Reading an antibody interface with an ABM domain-containing protein

The starting design is an antibody Fv that sits against a largely helical face of an ABM domain-containing protein from Alphaproteobacteria. All structures and binding changes described here are computed predictions, not laboratory measurements.

Target: MANNKPKLFLFAVIQVKPEYFSAAKAALDEIIQPTLQEPGCHVFSAFVSKDRSDTLHLFECFENEDALNAHYAQDYTTSVFKKYETWLSAPVEVTKMYASSQVSWEQFHA

Starting design: VH: QVQLVQSGAEVKKPGSSVKVSCKASGYKRPSIFNSWVRQAPGQGLEYLGIIITLVDFTNYNEKFKGRVTITADKSTSTAYMELSSLRSEDTAVYYCARDSGEDLDPSDKMAVWGQGTMVTVSS VL: DVVMTQSPLSLPVTLGQPASISCRSSQSVLDSLGNNRLYWFQQRPGQSPRRLIYKASERASGVPDRFSGSGSGTDFTLKISRVEAEDVGVYYCMQDLNGKTTFGQGTKLEIK

Folding the sequences together gives this model.
């Protein structure tokens, strides 16, 4: 009965060298639709920072750790990882989270 | 002159664990794809798993049922493979391999190989 | 799991003659980026494997042009146009589609 296990949420902060920002954003944007088609992906949203011209943000939700691992293994995802290896100005910051309550999670199913 | 240097040969008893190290040198950038492969005497190559260090993601061959753990230490440019609950069938040469670091393609895997580490499991 | 099947398993060749090794996958190894996720490795006696080919047909840096790869989908071939003594060893194909990495069983190339 793994169905009662909480969904896995992520915030990611991606800082890139200024000359690669447009390319980094484009590479990330191209994987949004295929990621949303993954059976275990509930949320995959990309954002530009309001105040920092070099920073992209992700808000993500996956069914569980296995679903996140399936996403990381996708060839389109590893394509982004390989490109970002040379474009990043700082390590990617990933924060894994669970919703604090069932009510918090249900907001993203509408 | 990119090199991967692995730790020395090990003789282990059944039921114990082994941890093999793989130190990278000569690279301008850390590896993204750090893979582990083994080869039993007289046999072919068998994939163990990979660590993708950009997001600290590991992906393992299901055959090993949680017996394998792959880690990396970026500060020392060293990857590790630990295999637990050793059996005589685990006697093999263990190889690490990594991306070249010079190609943006995600198929840039297993470009450079370590020298291999013989692990012998016997009573 | 994708099963990789090589033929022949043993390949005696006369020096200076061509050699051809087949690798077949149980399902397509074409990725979502349009690339065939197919690799060839050479393992000389007593040595670590060496990558020869990736993306089915792209030679790795430093690999002589007498080595070539071809094929798509499920059927792949490694060719050596003129076998040299240093080519003795075992050749492996491998696929890594979506991180599900598997090797062929190997082809032993020998000089007869």
């Amino acid at each position: 009965m793994a169905n009662n296990k909480p969904k896995l949420f992520l915030f990611a902060v991606i800082q890139v060298k200024p000359e690669y920002f447009s390319a980094a954003k484009a590479a990330l944007d191209e994987i949004i639709q295929p990621t949303l088609q993954e059976p275990g992906c509930h949320v995959f949203s990309a954002f530009v920072s309001k105040d920092r011209s070099d920073t992209l943000h992700l808000f993500e939700c996956f069914e569980n750790e296995d679903a996140l691992n399936a996403h990381y293994a996708q060839d389109y995802t590893t394509s982004v990882f390989k490109k970002y290896e040379t474009w990043l100005s700082a390590p990617v910051e990933v924060t894994k989270m669970y919703a604090s309550s069932q009510v918090s999670w249900e907001q993203f199913h509408a | 002159q990119v090199q991967l240097v692995q730790s020395g040969a090990e003789v282990k008893k059944p039921g114990s664990s082994v941890k093999v190290s793989c130190k990278a040198s000569g690279y301008k950038r850390p590896s993204i794809f750090n893979s582990w492969v083994r080869q039993a005497p007289g046999q072919g190559l068998e994939y163990l798993g990979i660590i993708i260090t950009l997001v600290d993601f590991t992906n393992y061959n299901e055959k090993f049922k949680g017996r394998v753990t792959i880690t990396a230490d970026k500060s020392t440019s060293t990857a590790y493979m630990e295999l637990s609950s050793l059996r005589s069938e685990d006697t093999a040469v263990y190889y690490c391999a990594r991306d070249s670091g010079e190609d943006l393609d995600p198929s840039d895997k297993m470009a450079v190989w370590g020298q291999g580490t013989m692990v012998t499991v016997s009573s | 799991d994708v099963v990789m099947t090589q033929s022949p398993l043993s390949l005696p060749v006369t020096l200076g003659q061509p050699a051809s090794i087949s690798c077949r996958s149980s399902q397509s190894v074409l990725d979502s980026l349009g690339n065939n996720r197919l690799y060839w490795f050479q393992q000389r006696p007593g040595q670590s494997p060496r990558r020869l080919i990736y993306k089915a047909s792209e030679r790795a840096s430093g690999v002589p042009d007498r080595f070539s790869g071809s094929g798509s989908g499920t059927d792949f071939t490694l060719k050596i146009s003129r076998v040299e003594a240093e080519d003795v060893g075992v050749y492996y194909c491998m696929q890594d589609l979506n991180g599900k990495t598997t090797f062929g069983q190997g082809t032993k190339l020998e000089i007869k």

H: and L: mark heavy- and light-chain residues, numbered sequentially along each chain; target residues have no prefix. H:I52, H:L54 and H:V55 gather around F81, with H:F57 against Y72. H:D99 and H:D108 form salt bridges with K82, and L:R37 forms one with D75. This design is the current lead until another outranks it.

1. H:V55 rests on Y72 and F81, while L:G99 grazes A73 and D75. Would you expect H:V55M/L:G99Y to bind less well than the current lead? Yes, weaker binding is predicted. Methionine keeps both aromatic partners, and tyrosine meets A73 and hydrogen-bonds to T78, but L:N98 loses a hydrogen bond to the D75 backbone. The added bulk may disturb the fit.

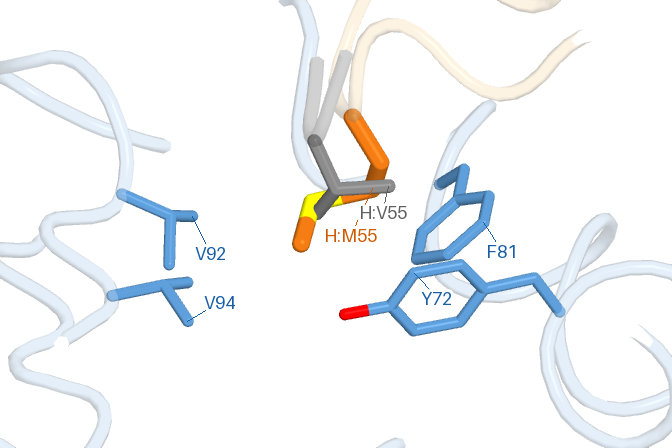
H:V55M beside Y72 and F81, with the old side chain gray, the new one orange and target residues blue. Here and below, any dashes link polar atoms that lie close in one sampled model; the text counts only contacts that most of the models share.

2. L:N98 touches Q74 and hydrogen-bonds with D75, next to the lightly engaged L:G99. Is L:N98A/L:G99R a help, a hindrance or neither? A predicted hindrance. Alanine only brushes A73 and D75, and arginine skims N69, A70 and A73, so the lost hydrogen bonds probably go uncompensated.

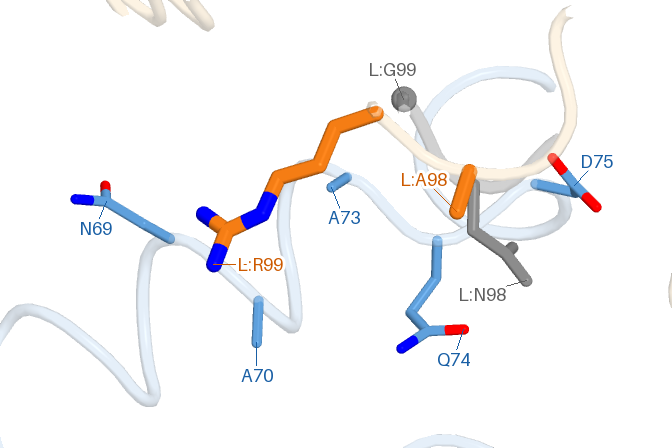
L:N98A/L:G99R with N69, A70, A73, Q74 and D75.

3. H:I52 lies against F81, and L:G99 hardly reaches A73 and D75. What is your verdict on H:I52V/L:G99L: tighter, looser or the same? Much tighter in the prediction, making this the current lead. Valine retains F81, leucine settles on A73 and T78, and H:L104 gains K83. Leucine may fill space without tyrosine's bulk, although neither mutation is tested alone.

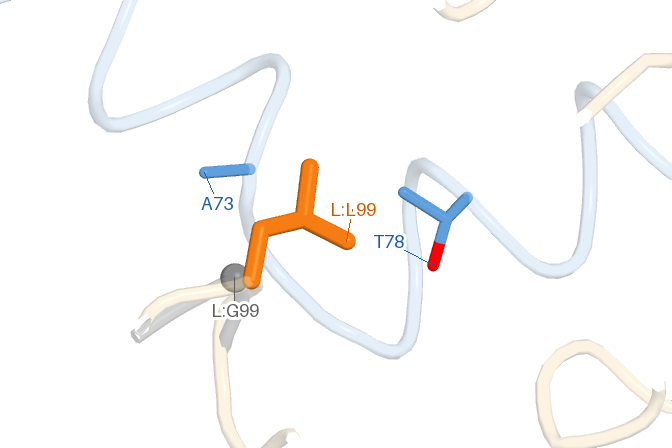
L:G99L beside A73 and T78.

4. H:I32 now touches F81 and K82. Would you anticipate weaker binding from H:I32Q? No, comparable binding is predicted, and isoleucine stays. Glutamine hydrogen-bonds to K82 and lies along K82 and E85, perhaps trading nonpolar contact for polar contact of similar worth.

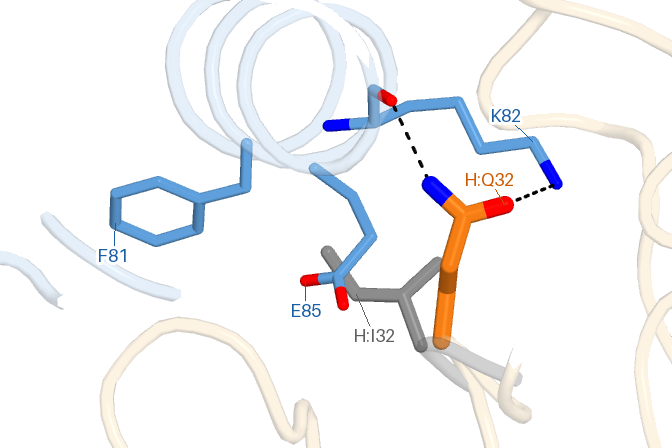
H:I32Q with F81, K82 and E85.

5. H:F57 covers N69, Y72 and A73, and L:L99 meets A73 and T78. Does H:F57I/L:L99W help, hinder or do neither? It greatly hinders predicted binding. No reliable bound arrangement emerges, so contacts cannot explain the result, though tryptophan may be too large here.

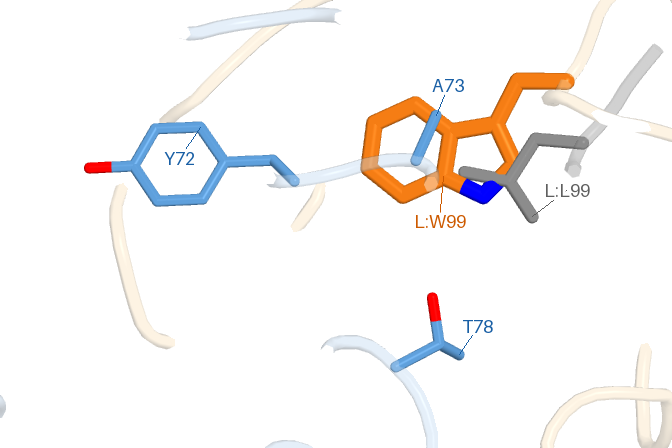
L:L99W with Y72, A73 and T78.

6. H:F57N replaces that same ring over N69, Y72 and A73 with a small amide. Tighter, looser or unchanged? Tighter, by prediction, and this becomes the current lead. Asparagine keeps Y72 and hydrogen-bonds to N69 and K96. The antibody shifts, bringing H:V55 onto V94 and breaking the salt bridge from H:D99 to K82. A polar side chain seems to suit these polar neighbours.

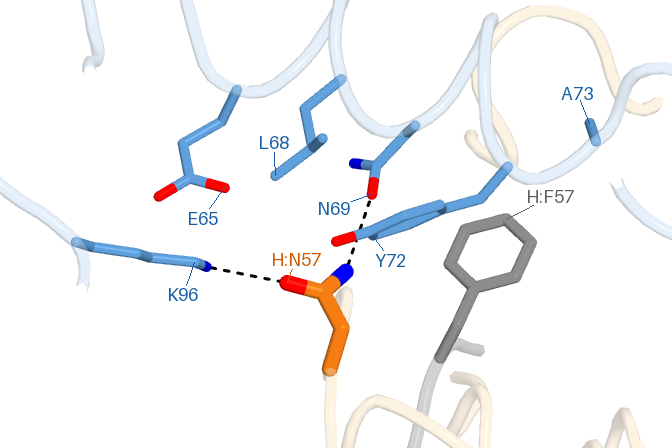
H:F57N among N69, Y72, A73 and K96.

7. H:N57 holds N69, Y72 and K96, while L:K100 forms a salt bridge with D66. Should H:N57H/L:K100R bind less well? No, better binding is predicted, and both mutations join the current lead. Histidine preserves those contacts and adds E65 and L68, arginine keeps the bridge, and H:N59 and L:N98 gain hydrogen bonds to N69. A polar ring plausibly combines packing with hydrogen bonding, but arginine may contribute too.

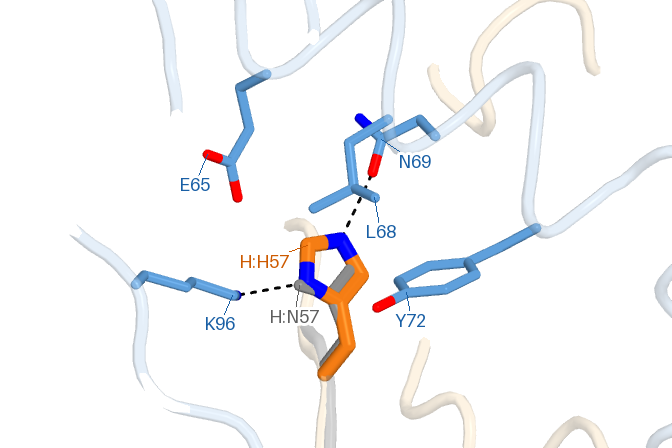
H:N57H among E65, L68, N69, Y72 and K96.

8. H:I32 contacts F81, K82 and E85, and H:L54 nestles among F81, Y84, E85 and V92. Would you call H:I32D/H:L54V a help, a hindrance or neither? A large predicted hindrance. In a shifted pose, aspartate makes a backbone hydrogen bond to E85 but brings two negative charges together, and valine reaches only F81. Repulsion and lost packing could both matter.

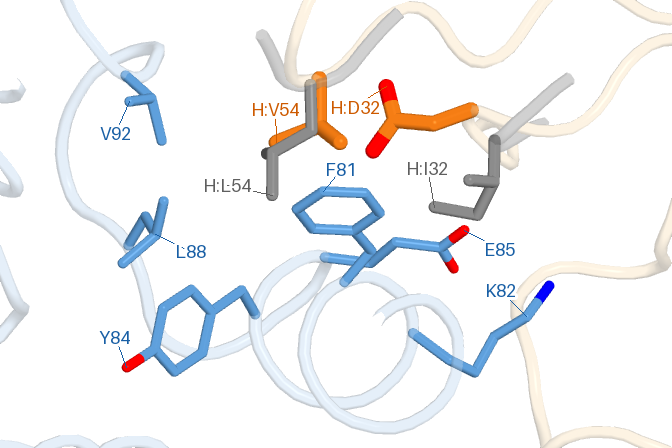
H:I32D/H:L54V with F81, Y84, E85 and V92.

9. H:D99 now only grazes K82, and L:L99 rests on N69 and A73. Is H:D99E/L:L99H tighter, looser or the same? Far looser, as modelled. Glutamate bridges to K82 but approaches the like-charged E85, and histidine keeps only A73. The antibody moves and H:L54 loses Y84 and V92, losses that may outweigh the added salt bridge.

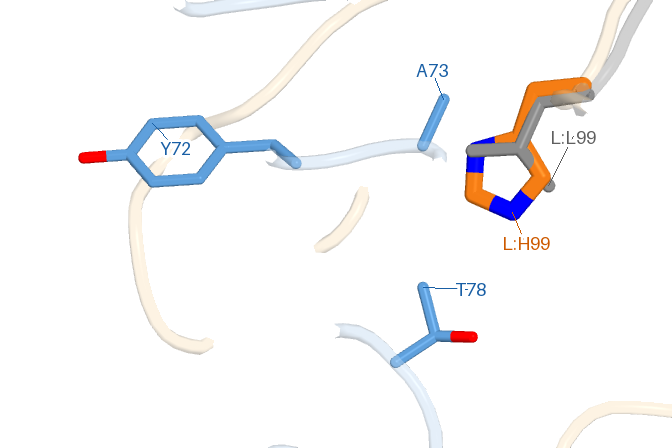
L:L99H near Y72, A73 and T78, with the old binder overlaid on the new pose.

10. H:I32V shortens the side chain touching F81, K82 and E85. Would you expect binding to weaken? No, it is predicted to be similar, and the current lead stands. Valine keeps F81 and K82, while new hydrogen bonds from H:T53 and H:K74 to E85 may offset the contact it gives up.

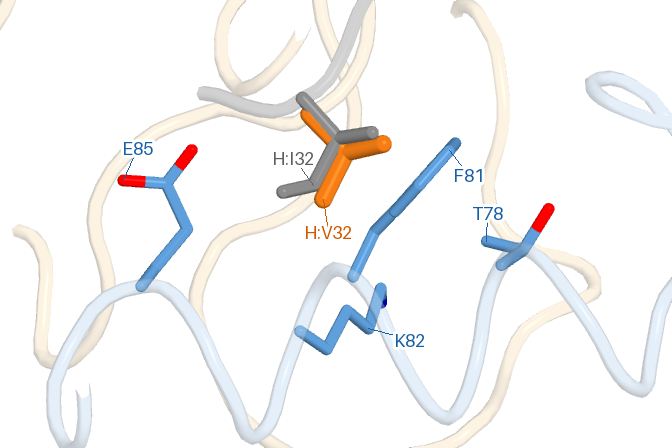
H:I32V with T78, F81, K82 and E85.

11. H:H57 touches E65, L68 and Y72 and hydrogen-bonds to N69 and K96; H:P106 sits on D75 and T78. Does H:H57F/H:P106Y help, hurt or neither? It hurts predicted binding. The pose changes, with phenylalanine over N69, Y72 and A73 and tyrosine finding no lasting partner. Lost hydrogen bonds are a plausible cause, though this pair cannot apportion the blame.

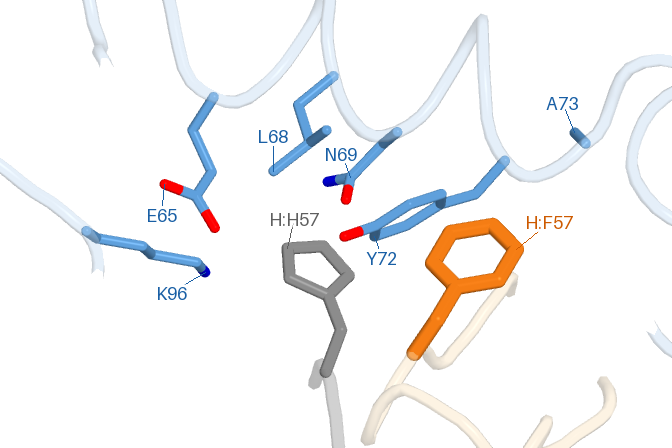
H:H57F with E65, N69, Y72 and K96.

12. H:F33 leans on T78, and H:L54 on F81, Y84, E85 and V92. Your verdict on H:F33M/H:L54R: tighter, looser or the same? Much looser is the prediction. The complex is too uncertain to read contacts from, but placing a charge in the largely nonpolar F81 patch could be costly.

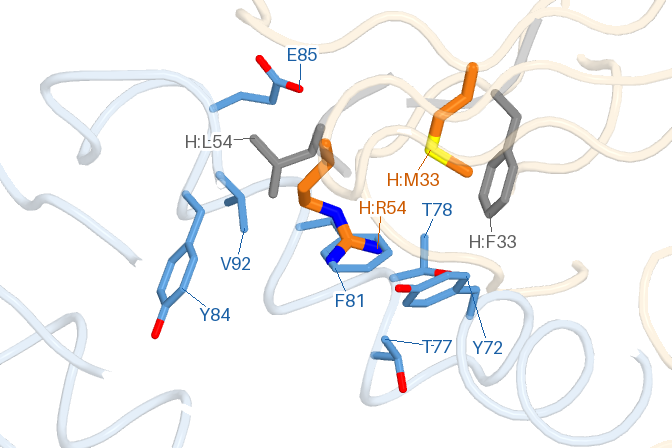
H:F33M/H:L54R overlaid on the earlier design's pose, near T78, F81, Y84 and V92.

13. H:H57F alone replaces the histidine that hydrogen-bonds to N69 and K96. Would you anticipate poorer binding? Yes, poorer binding is predicted. Phenylalanine again covers N69, Y72 and A73, and the shifted antibody loses H:V55's contact with V94 and H:N59's hydrogen bond to N69. This supports a role for histidine's polar nitrogens, and the mutation could account for design 11 by itself.

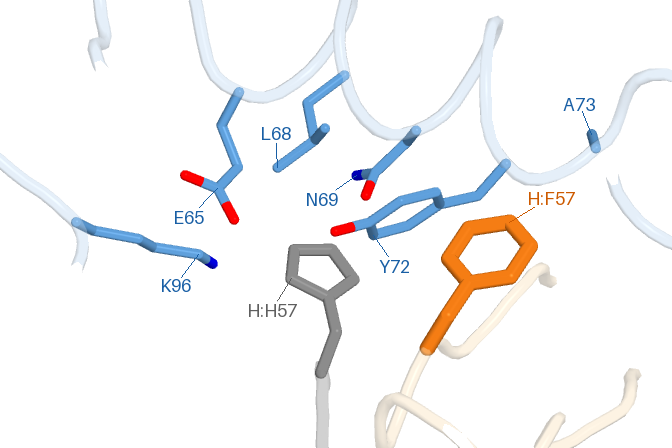
H:H57F among L68, N69, Y72, A73 and K96.

14. H:I32 meets F81, K82 and E85, while H:V55 lies among Y72, F81, V92 and V94. Is H:I32L/H:V55I a help, a hindrance or neither? Neither, really, in the prediction, so it is not carried forward. Leucine keeps F81 and K82, and isoleucine keeps all of valine's partners. The packing seems largely preserved, although H:L54 loses V92 and H:K74 its salt bridge with E85.

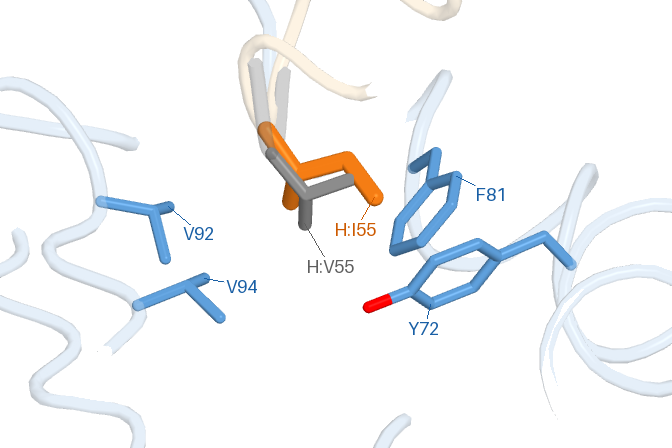
H:V55I among Y72, F81, V92 and V94.

15. H:N59 hydrogen-bonds to N69, as does the backbone of L:N98, which also touches D66. Does H:N59A/L:N98E bind more tightly, more loosely or the same? About the same, as computed, and the current lead remains. Alanine scarcely reaches N69, and glutamate keeps the backbone bond but sits near the negative D66. New contacts elsewhere with A73, Q74 and E38 may compensate.

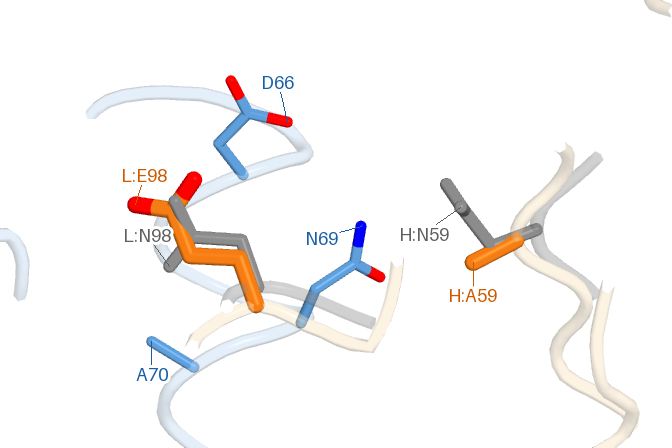
H:N59A/L:N98E with D66, N69 and A70.

16. H:H57 links to N69 and K96, and H:L104 lies along K82. Would you expect H:H57F/H:L104E to bind less well? Yes, far weaker binding is predicted. Phenylalanine returns to N69, Y72 and A73 in a shifted pose, and glutamate merely brushes K82, K83 and W87. The drop exceeds that of design 13, suggesting that leucine's packing is worth more than an acid near these lysines.

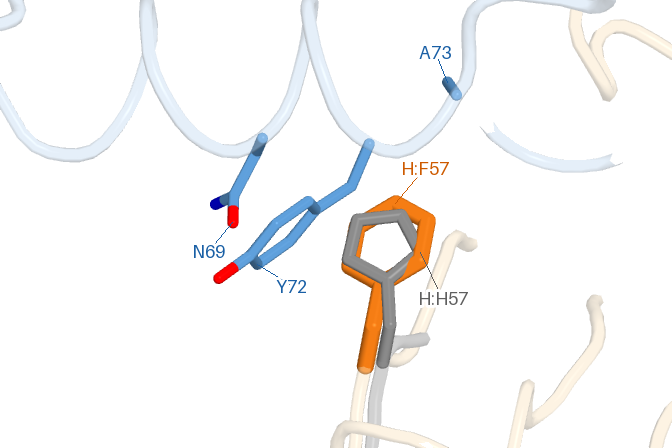
H:H57F near N69, Y72 and A73, with the old binder overlaid on the new pose.

The best overall is design 7, which carries H:I52V/H:F57H/L:G99L/L:K100R and is predicted to bind far better than the start.

Final design: VH: QVQLVQSGAEVKKPGSSVKVSCKASGYKRPSIFNSWVRQAPGQGLEYLGIIVTLVDHTNYNEKFKGRVTITADKSTSTAYMELSSLRSEDTAVYYCARDSGEDLDPSDKMAVWGQGTMVTVSS VL: DVVMTQSPLSLPVTLGQPASISCRSSQSVLDSLGNNRLYWFQQRPGQSPRRLIYKASERASGVPDRFSGSGSGTDFTLKISRVEAEDVGVYYCMQDLNLRTTFGQGTKLEIK

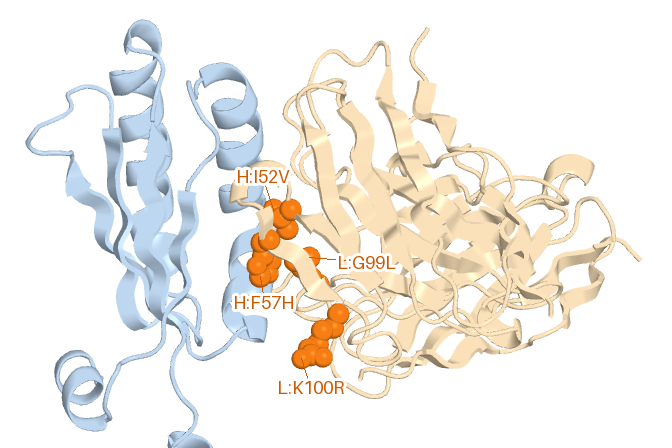
The whole final complex, with the target pale blue, the binder pale orange and side chains that differ from the start as orange spheres.

What does this target want? The predictions favor aliphatic side chains at H:52, H:54 and H:55 over the patch formed by Y72, F81, Y84, V92 and V94. Beside it, the clearest preference is for a side chain at H:57 that hydrogen-bonds to N69 and K96, with both histidine and asparagine outranking phenylalanine. The favored design also places L:L99 on N69 and A73 and H:L104 along K82, with salt bridges from H:D108 to K82, L:K55 to D75 and L:R100 to D66. H:32 is more forgiving, accepting glutamine, valine or leucine.

The predictions argue against phenylalanine at H:57 and glutamate at H:104. With less certainty, because the mutations come in pairs, they also discourage aromatic or charged residues at L:99, a shorter or charged residue at H:54, and acids brought close to E85.